The target is a DUF1842 domain-containing protein from Planctomycetia.

Target sequence: MIKDLEKLLTGAKMTGQFTVTGKADKPPAKEEYTITLAQKIPEGDLWLIKANIKYGNTDKTFPIPLEIKWAGDTPVITLTNLSIPGLGTFSSRVVIYEGRYAGTWQHDKVGGHLFGTIERAEDSKKEEKK

Starting nanobody, numbered sequentially along the chain: QVQLQESGGGLVQPGGSLTLSCAASGYTSRIIWMGWFRQAPGKENEGVAAIFPLTGFTTYADSVKGRFTISRDNAKDTVYLRMNSLKPEDTAIYYCASDHYPGDGPSLKQYWGQGTQVTVSS

The two are predicted to dock like this:
């Protein structure tokens, strides 16, 4: 399970949408994450996720420490009150199952839901072969 | 294990400048970010600024943007917080902090210095 999840996430592109709680009638906004490395850390349930995040004219890559808990065979990304000076405090719970992700996000006092699909690096190479 | 030691605090008049430094020692590879939090009496900790060594990316709290500058000396594992145009509201204990991921010690951990007092008063 752990090695399979490392292979699934490393090089993966997560594409989807997010909502903002309390923003009445706004459609979900688009989001995209490219995971350059997903690595299990020996202690506990900790993982290091290096993610490239693109929004507006900004292109940023962050090494994000988080936990991944397991509901049976199903991984759940778990982030609780991660505080980075100048960026704020983040919390999230994201379920990953069968090429899809869904969960919650919180940044300081603002939060919402997120959901989308996961494109594996291998699937991209498969398209190139044809 | 990482140790963080702040220096450079003191008493300064409003409008003045001060530079804090934070020297990291011990096992300092794998630092994700180094930065500063501050705590004024009766208030919660506030994140001030951070720098990510791998990319050089910097970020600042809105309350200090344009006045404070964080920088890093890669050769010495030292970060600096240059504080200009200081206001009485900047009075606080400033704590150096870092996050890093494992390679040679107990797992992913946040490390904190002992704090250095900055007082802005006429």
């Amino acid at each position: 399970m752990i090695k399979d999840l490392e292979k699934l996430l490393t090089g993966a592109k997560m594409t989807g949408q997010f909502t903002v709680t309390g923003k009445a009638d706004k459609p979900p906004a688009k989001e995209e994450y490219t995971i350059t490395l997903a690595q299990k850390i020996p202690e506990g349930d900790l993982w290091l996720i290096k993610a490239n995040i693109k929004y507006g004219n900004t292109d940023k890559t962050f090494p994000i420490p988080l936990e991944i808990k397991w509901a049976g065979d199903t991984p759940v990304i778990t982030l609780t009150n991660l505080s980075i000076p100048g960026l704020g405090t983040f919390s999230s719970r994201v379920v990953i199952y069968e090429g899809r992700y869904a969960g919650t996000w919180q940044h300081d006092k603002v939060g919402g839901h997120l959901f989308g699909t996961i494109e594996r690096a291998e699937d991209s190479k498969k398209e190139e072969k044809k | 294990q990482v140790q963080l030691q702040e220096s450079g605090g003191g008493l300064v008049q409003p409008g003045g400048s001060l530079t804090l430094s934070c020297a990291a020692s011990g096992y300092t590879s794998r630092i994700i970010w180094m930065g500063w939090f501050r705590q004024a009496p009766g208030k919660e900790n506030e994140g001030v600024a951070a720098i990510f060594p791998l990319t050089g990316f910097t970020t600042y709290a809105d309350s200090v943007k344009g006045r404070f500058t964080i920088s890093r000396d890669n050769a010495k594992d030292t970060v600096y917080l240059r504080m200009n145009s200081l206001k009485p509201e900047d009075t606080a204990i400033y704590y150096c902090a870092s996050d890093h991921y494992p390679g040679d010690g107990p797992s992913l951990k946040q490390y904190w210095g002992q704090g250095t007092q900055v007082t802005v008063s006429s």

All structures here are computed, and every verdict on binding is a prediction drawn from the modelled interface, not a measurement.

## Design 1

What happens when the binder takes I32V and W33H in CDR1, plus F52I in CDR2?

It becomes less likely to bind, by the model, and the starting design stays. Originally, Ile32 rests on the target's Pro65, Trp33 on Ile84 and Pro85, and Phe52 on Ile84. The variant has no reliable pose. Smaller side chains may cover this nonpolar patch poorly, though no single substitution can be blamed.

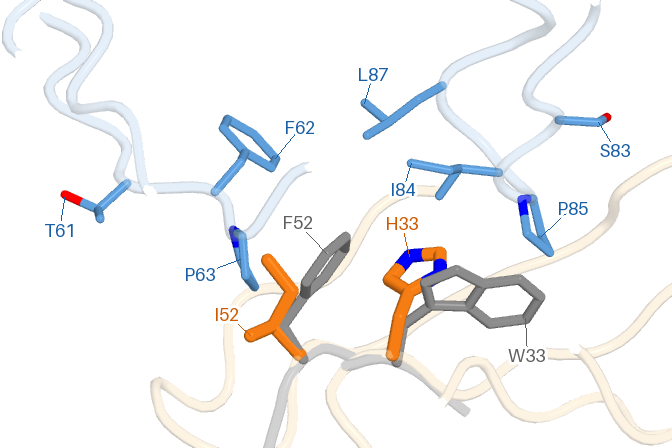
W33H and F52I laid onto the earlier pose near Ile84 and Pro85, with old side chains gray, new ones orange and target residues blue. Each close-up shows one of several predicted models, with close polar atoms joined by dashes; only those that persist from model to model count as bonds in the text.

## Design 2

How does I32Q in CDR1 fare alone?

The model rates it less likely to bind than the start. Ile32 lies against the target's Pro65, whereas the glutamine variant cannot be placed confidently. A polar amide is probably a poor partner for proline's hydrocarbon ring.

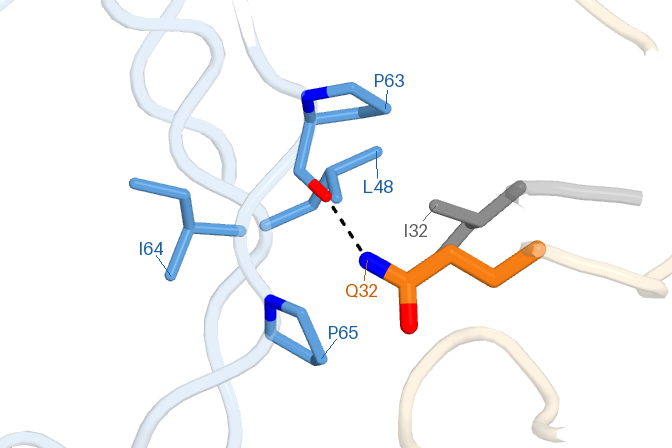
I32Q beside the target's Leu48, Pro63 and Pro65.

## Design 3

What does L108F do in CDR3?

This design is far more likely to bind, by the model, and becomes the running best. Leu108 only grazes the target's Leu46, while Phe108 packs against Leu46, Leu79 and Leu82. The larger ring seems to fill a hydrophobic patch that leucine hardly reaches. The binder's Arg30 also gains contact with the target's Ile41 and Glu43, and Trp33 with Ser83.

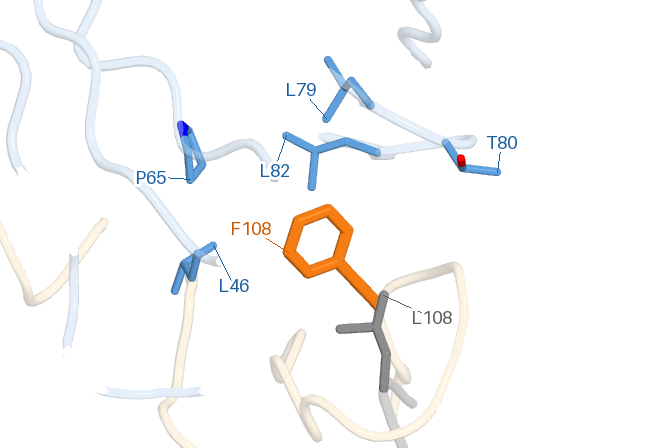
L108F near the target's Leu46, Leu79 and Leu82, with the old binder laid onto the new pose.

## Design 4

What follows from D104S, G105S and F108L in CDR3?

Predicted binding becomes far less likely, so Phe108 stays. Position 104 has no steady contact either way, position 105 loses a faint touch on the target's Glu67, and Leu108 gives up the ring's packing on the target's leucines. The binder's Trp33 also loses its hydrogen bond to the target's Ser83 backbone. Given design 3, F108L is the likeliest cause, although the serines may contribute.

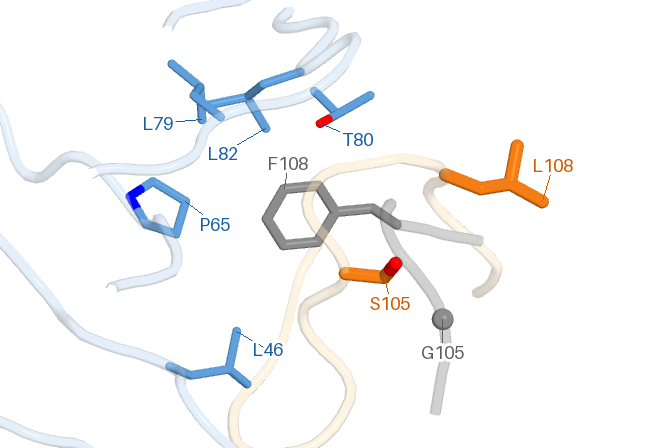
F108L and G105S with the target's Leu46, Leu79 and Leu82.

## Design 5

Does S29Y in CDR1 change the prediction?

The design is about as likely to bind as the running best, and is not kept. Neither serine nor tyrosine touches the target steadily, so the added ring apparently has nothing to pack against.

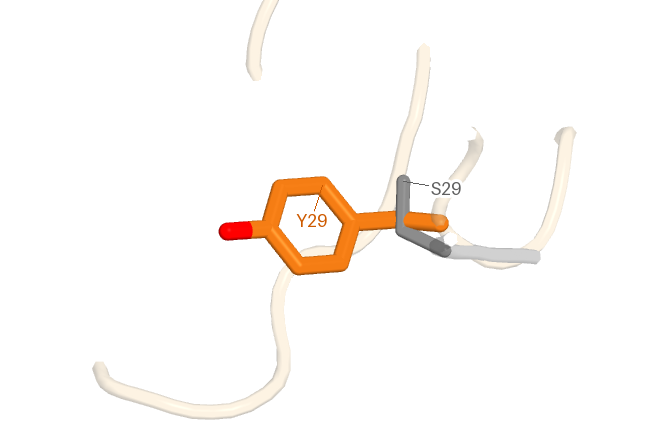
S29Y, with no target residue close enough to be drawn.

## Design 6

How do R30N in CDR1, T59I in CDR2 and Y101L in CDR3 fare together?

By the model, binding is far less likely, and the set is dropped. In the running best, Arg30 forms a salt bridge with the target's Glu43, and Thr59 rests on Leu87. Tyr101 packs on Glu43, Leu46 and Glu67, hydrogen bonding to Glu67 and the backbone of Asp45 and Leu46. No dependable pose emerges for the variant, plausibly because it lacks the charge and hydroxyl that suit this acidic region.

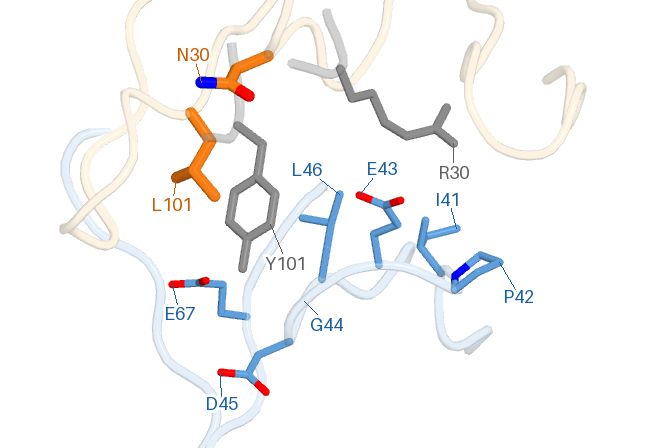
Y101L and R30N near the target's Glu43, Asp45, Leu46 and Glu67.

## Design 7

What about F52V in CDR2, with D99Y and Y101W in CDR3?

The model finds this far less likely to bind, leaving the running best unchanged. Beforehand, Phe52 spans the target's Pro65 and Ile84, Asp99 brushes Leu82, and Tyr101 makes its hydrogen bonds. The variant's pose is uncertain. Valine may be too short, or the new rings too bulky, but their effects cannot be separated.

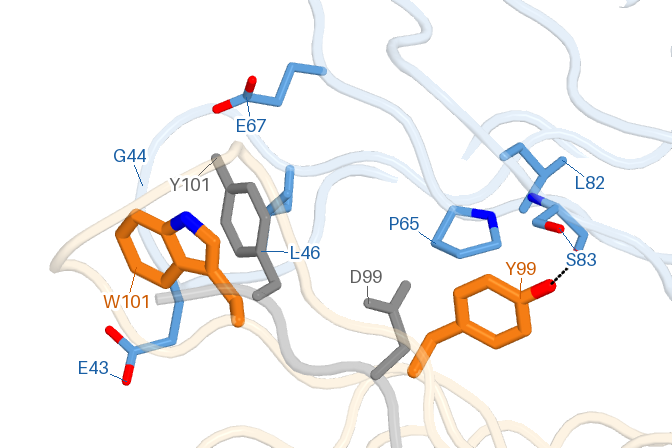
Y101W and D99Y among the target's Glu43, Leu46, Glu67 and Leu82.

## Design 8

What is the effect of T59W in CDR2?

Binding is far less likely in the model, so threonine stays. Thr59 packs on the target's Leu87, while Trp59 lies on Pro85 and Gly86 instead. The binder's Phe52 loses the target's Pro65, and Tyr101 loses its bond to the Leu46 backbone, suggesting that the bulky ring shifts the binder.

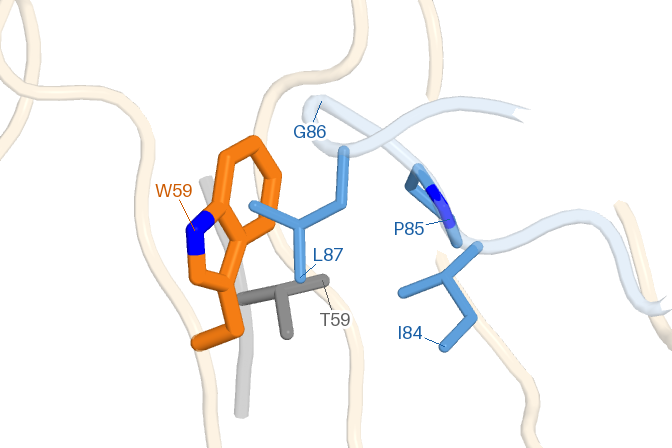
T59W beside the target's Pro85, Gly86 and Leu87.

## Design 9

Does G103S in CDR3 matter?

It leaves the binder far less likely to bind, by the model, and is discarded. Neither residue holds a steady target contact, so direct contacts do not explain this. Elsewhere, the binder's Phe108 gains the target's Pro65, but Phe52 loses it, and Arg30 stops packing on Ile41 and Glu43. The loop may need a backbone shape that glycine adopts most easily.

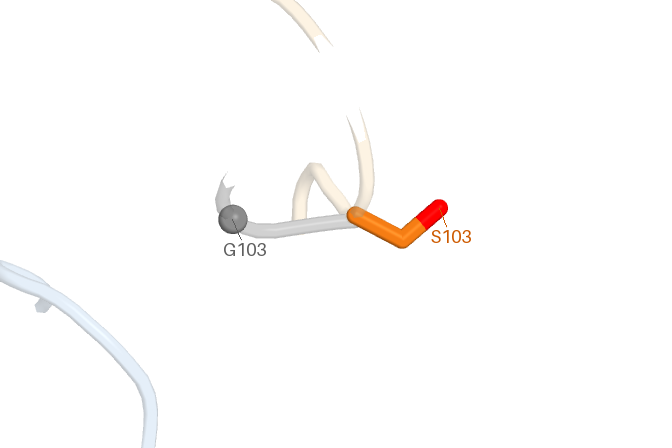
G103S, with no target residue within drawing range.

## Design 10

What comes of D99L, S107G and Q110E in CDR3?

The model judges this design more likely to bind, and all three substitutions enter the running best. Each position touches the target only lightly: 99 adds Ser83 to Leu82, 107 moves from Thr80 to Glu67, and 110 stays by Ser83. The binder's Tyr101 even loses its bond to the target's Leu46 backbone, and Phe108 loses Leu79. These contacts do not account for the gain, though leucine may suit the target's Leu82 better than charged aspartate does.

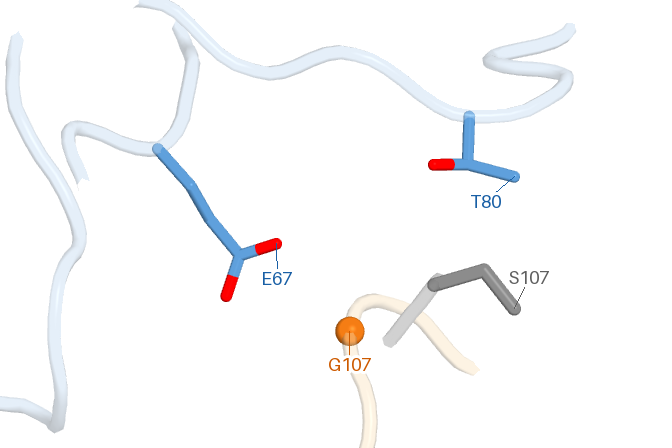
S107G near the target's Glu67 and Thr80.

## Design 11

How does A50M in CDR2 turn out?

Modelled binding becomes far less likely, and alanine is retained. Ala50 sits against the target's Pro85, whereas Met50 reaches Ile84. The binder's Trp33 and Phe52 both lose Ile84, and Phe52 also loses Pro65. The longer side chain appears to crowd out its aromatic neighbours.

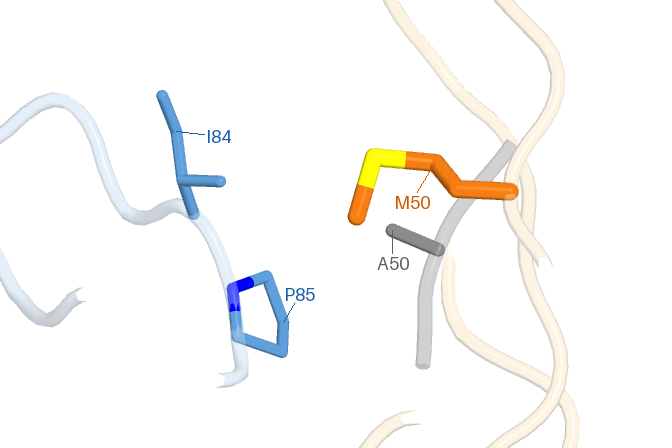
A50M beside the target's Ile84 and Pro85.

## Design 12

What if CDR3 position 107 reverts, through G107S?

The predicted likelihood of binding hardly moves, and Gly107 stays. Serine turns glycine's light touch on the target's Glu67 into a hydrogen bond, without evident benefit. The gain in design 10 therefore probably comes from D99L, Q110E or both.

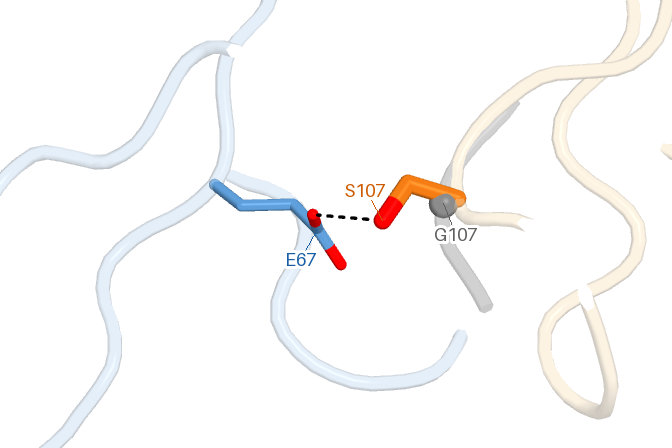
G107S with the target's Glu67.

## Design 13

Where do R30H and W33Y in CDR1, plus Y101V in CDR3, lead?

They give a design far less likely to bind, by the model, and none is kept. His30 loses arginine's salt bridge with the target's Glu43. Val101 retains only packing on Leu46, without tyrosine's hydrogen bonds. Tyr33 preserves most of tryptophan's contacts, including the bond to the Ser83 backbone, so the other two substitutions are the stronger suspects.

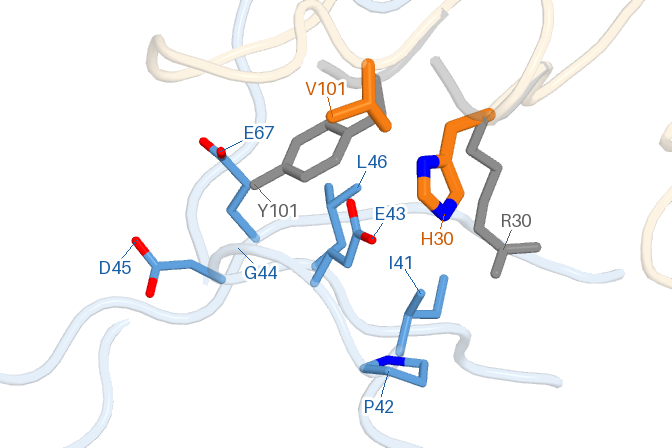
Y101V and R30H near the target's Glu43, Asp45, Leu46 and Glu67.

## Design 14

What does G107M bring to CDR3?

In the model, binding is about equally likely, so glycine remains. Where Gly107 skims the target's Glu67, methionine packs on Glu67, Thr78, Leu79 and Thr80. The binder's Phe108 trades the target's Leu46 for Leu79, while Trp33 loses Ile84 and Phe52 loses Pro65. Gains and losses seem to cancel.

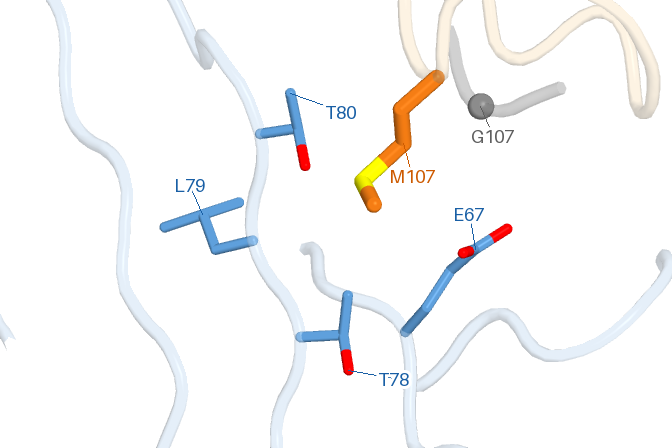
G107M with the target's Glu67, Thr78, Leu79 and Thr80.

## Design 15

How does F52Y in CDR2 combine with G103R and G107Q in CDR3?

The combination is less likely to bind, by the model, and is set aside. Gln107 adds hydrogen bonds to the target's Glu67 and the backbone of Thr78 and Thr80. However, Tyr52 leaves Pro65 and Ile84 for Pro63, and Arg103 loses glycine's light touch on Glu43 and Gly44. Design 9 makes replacing Gly103 a suspect, but nothing isolates the cause.

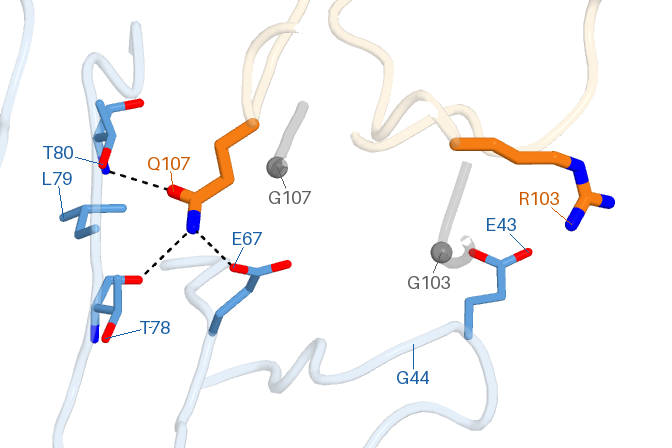
G107Q and G103R with the target's Glu43, Gly44, Glu67 and Thr80.

## What this target wants

The overall best is design 10, carrying D99L, S107G, L108F and Q110E. By the model, it is far more likely to bind than the start.

Final sequence: QVQLQESGGGLVQPGGSLTLSCAASGYTSRIIWMGWFRQAPGKENEGVAAIFPLTGFTTYADSVKGRFTISRDNAKDTVYLRMNSLKPEDTAIYYCASLHYPGDGPGFKEYWGQGTQVTVSS

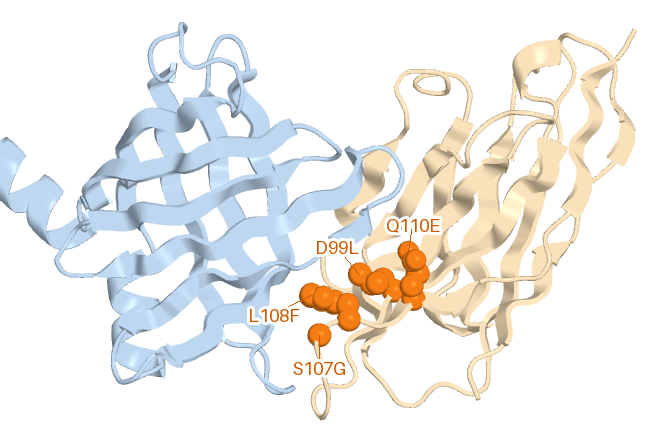
The whole final complex, with the target pale blue, the binder pale orange and side chains that differ from the start as orange spheres.

The predictions favor nonpolar cover for the target's strands. The binder's Phe108, the clearest single gain, packs on Leu46 and Leu82, while Ile32, Trp33 and Phe52 cover Pro65, Ile84 and Pro85 between them. The binder's Phe37 adds contact with the target's Pro85, and Thr55 and Phe57 with Pro63.

At the target's acidic Glu43 and Glu67, the predictions favor a positive charge and a hydrogen-bonding ring, supplied by the binder's Arg30 and Tyr101, though these are only ever replaced alongside other residues.

They also favor keeping Ala50 and Thr59 small, Gly103 as glycine, and Leu99 and Glu110 together. Positions 29 and 107 tolerate the single substitutions tried. The changes to avoid are bulk at 50 or 59, a polar amide at 32, and trading the ring at 108 for leucine.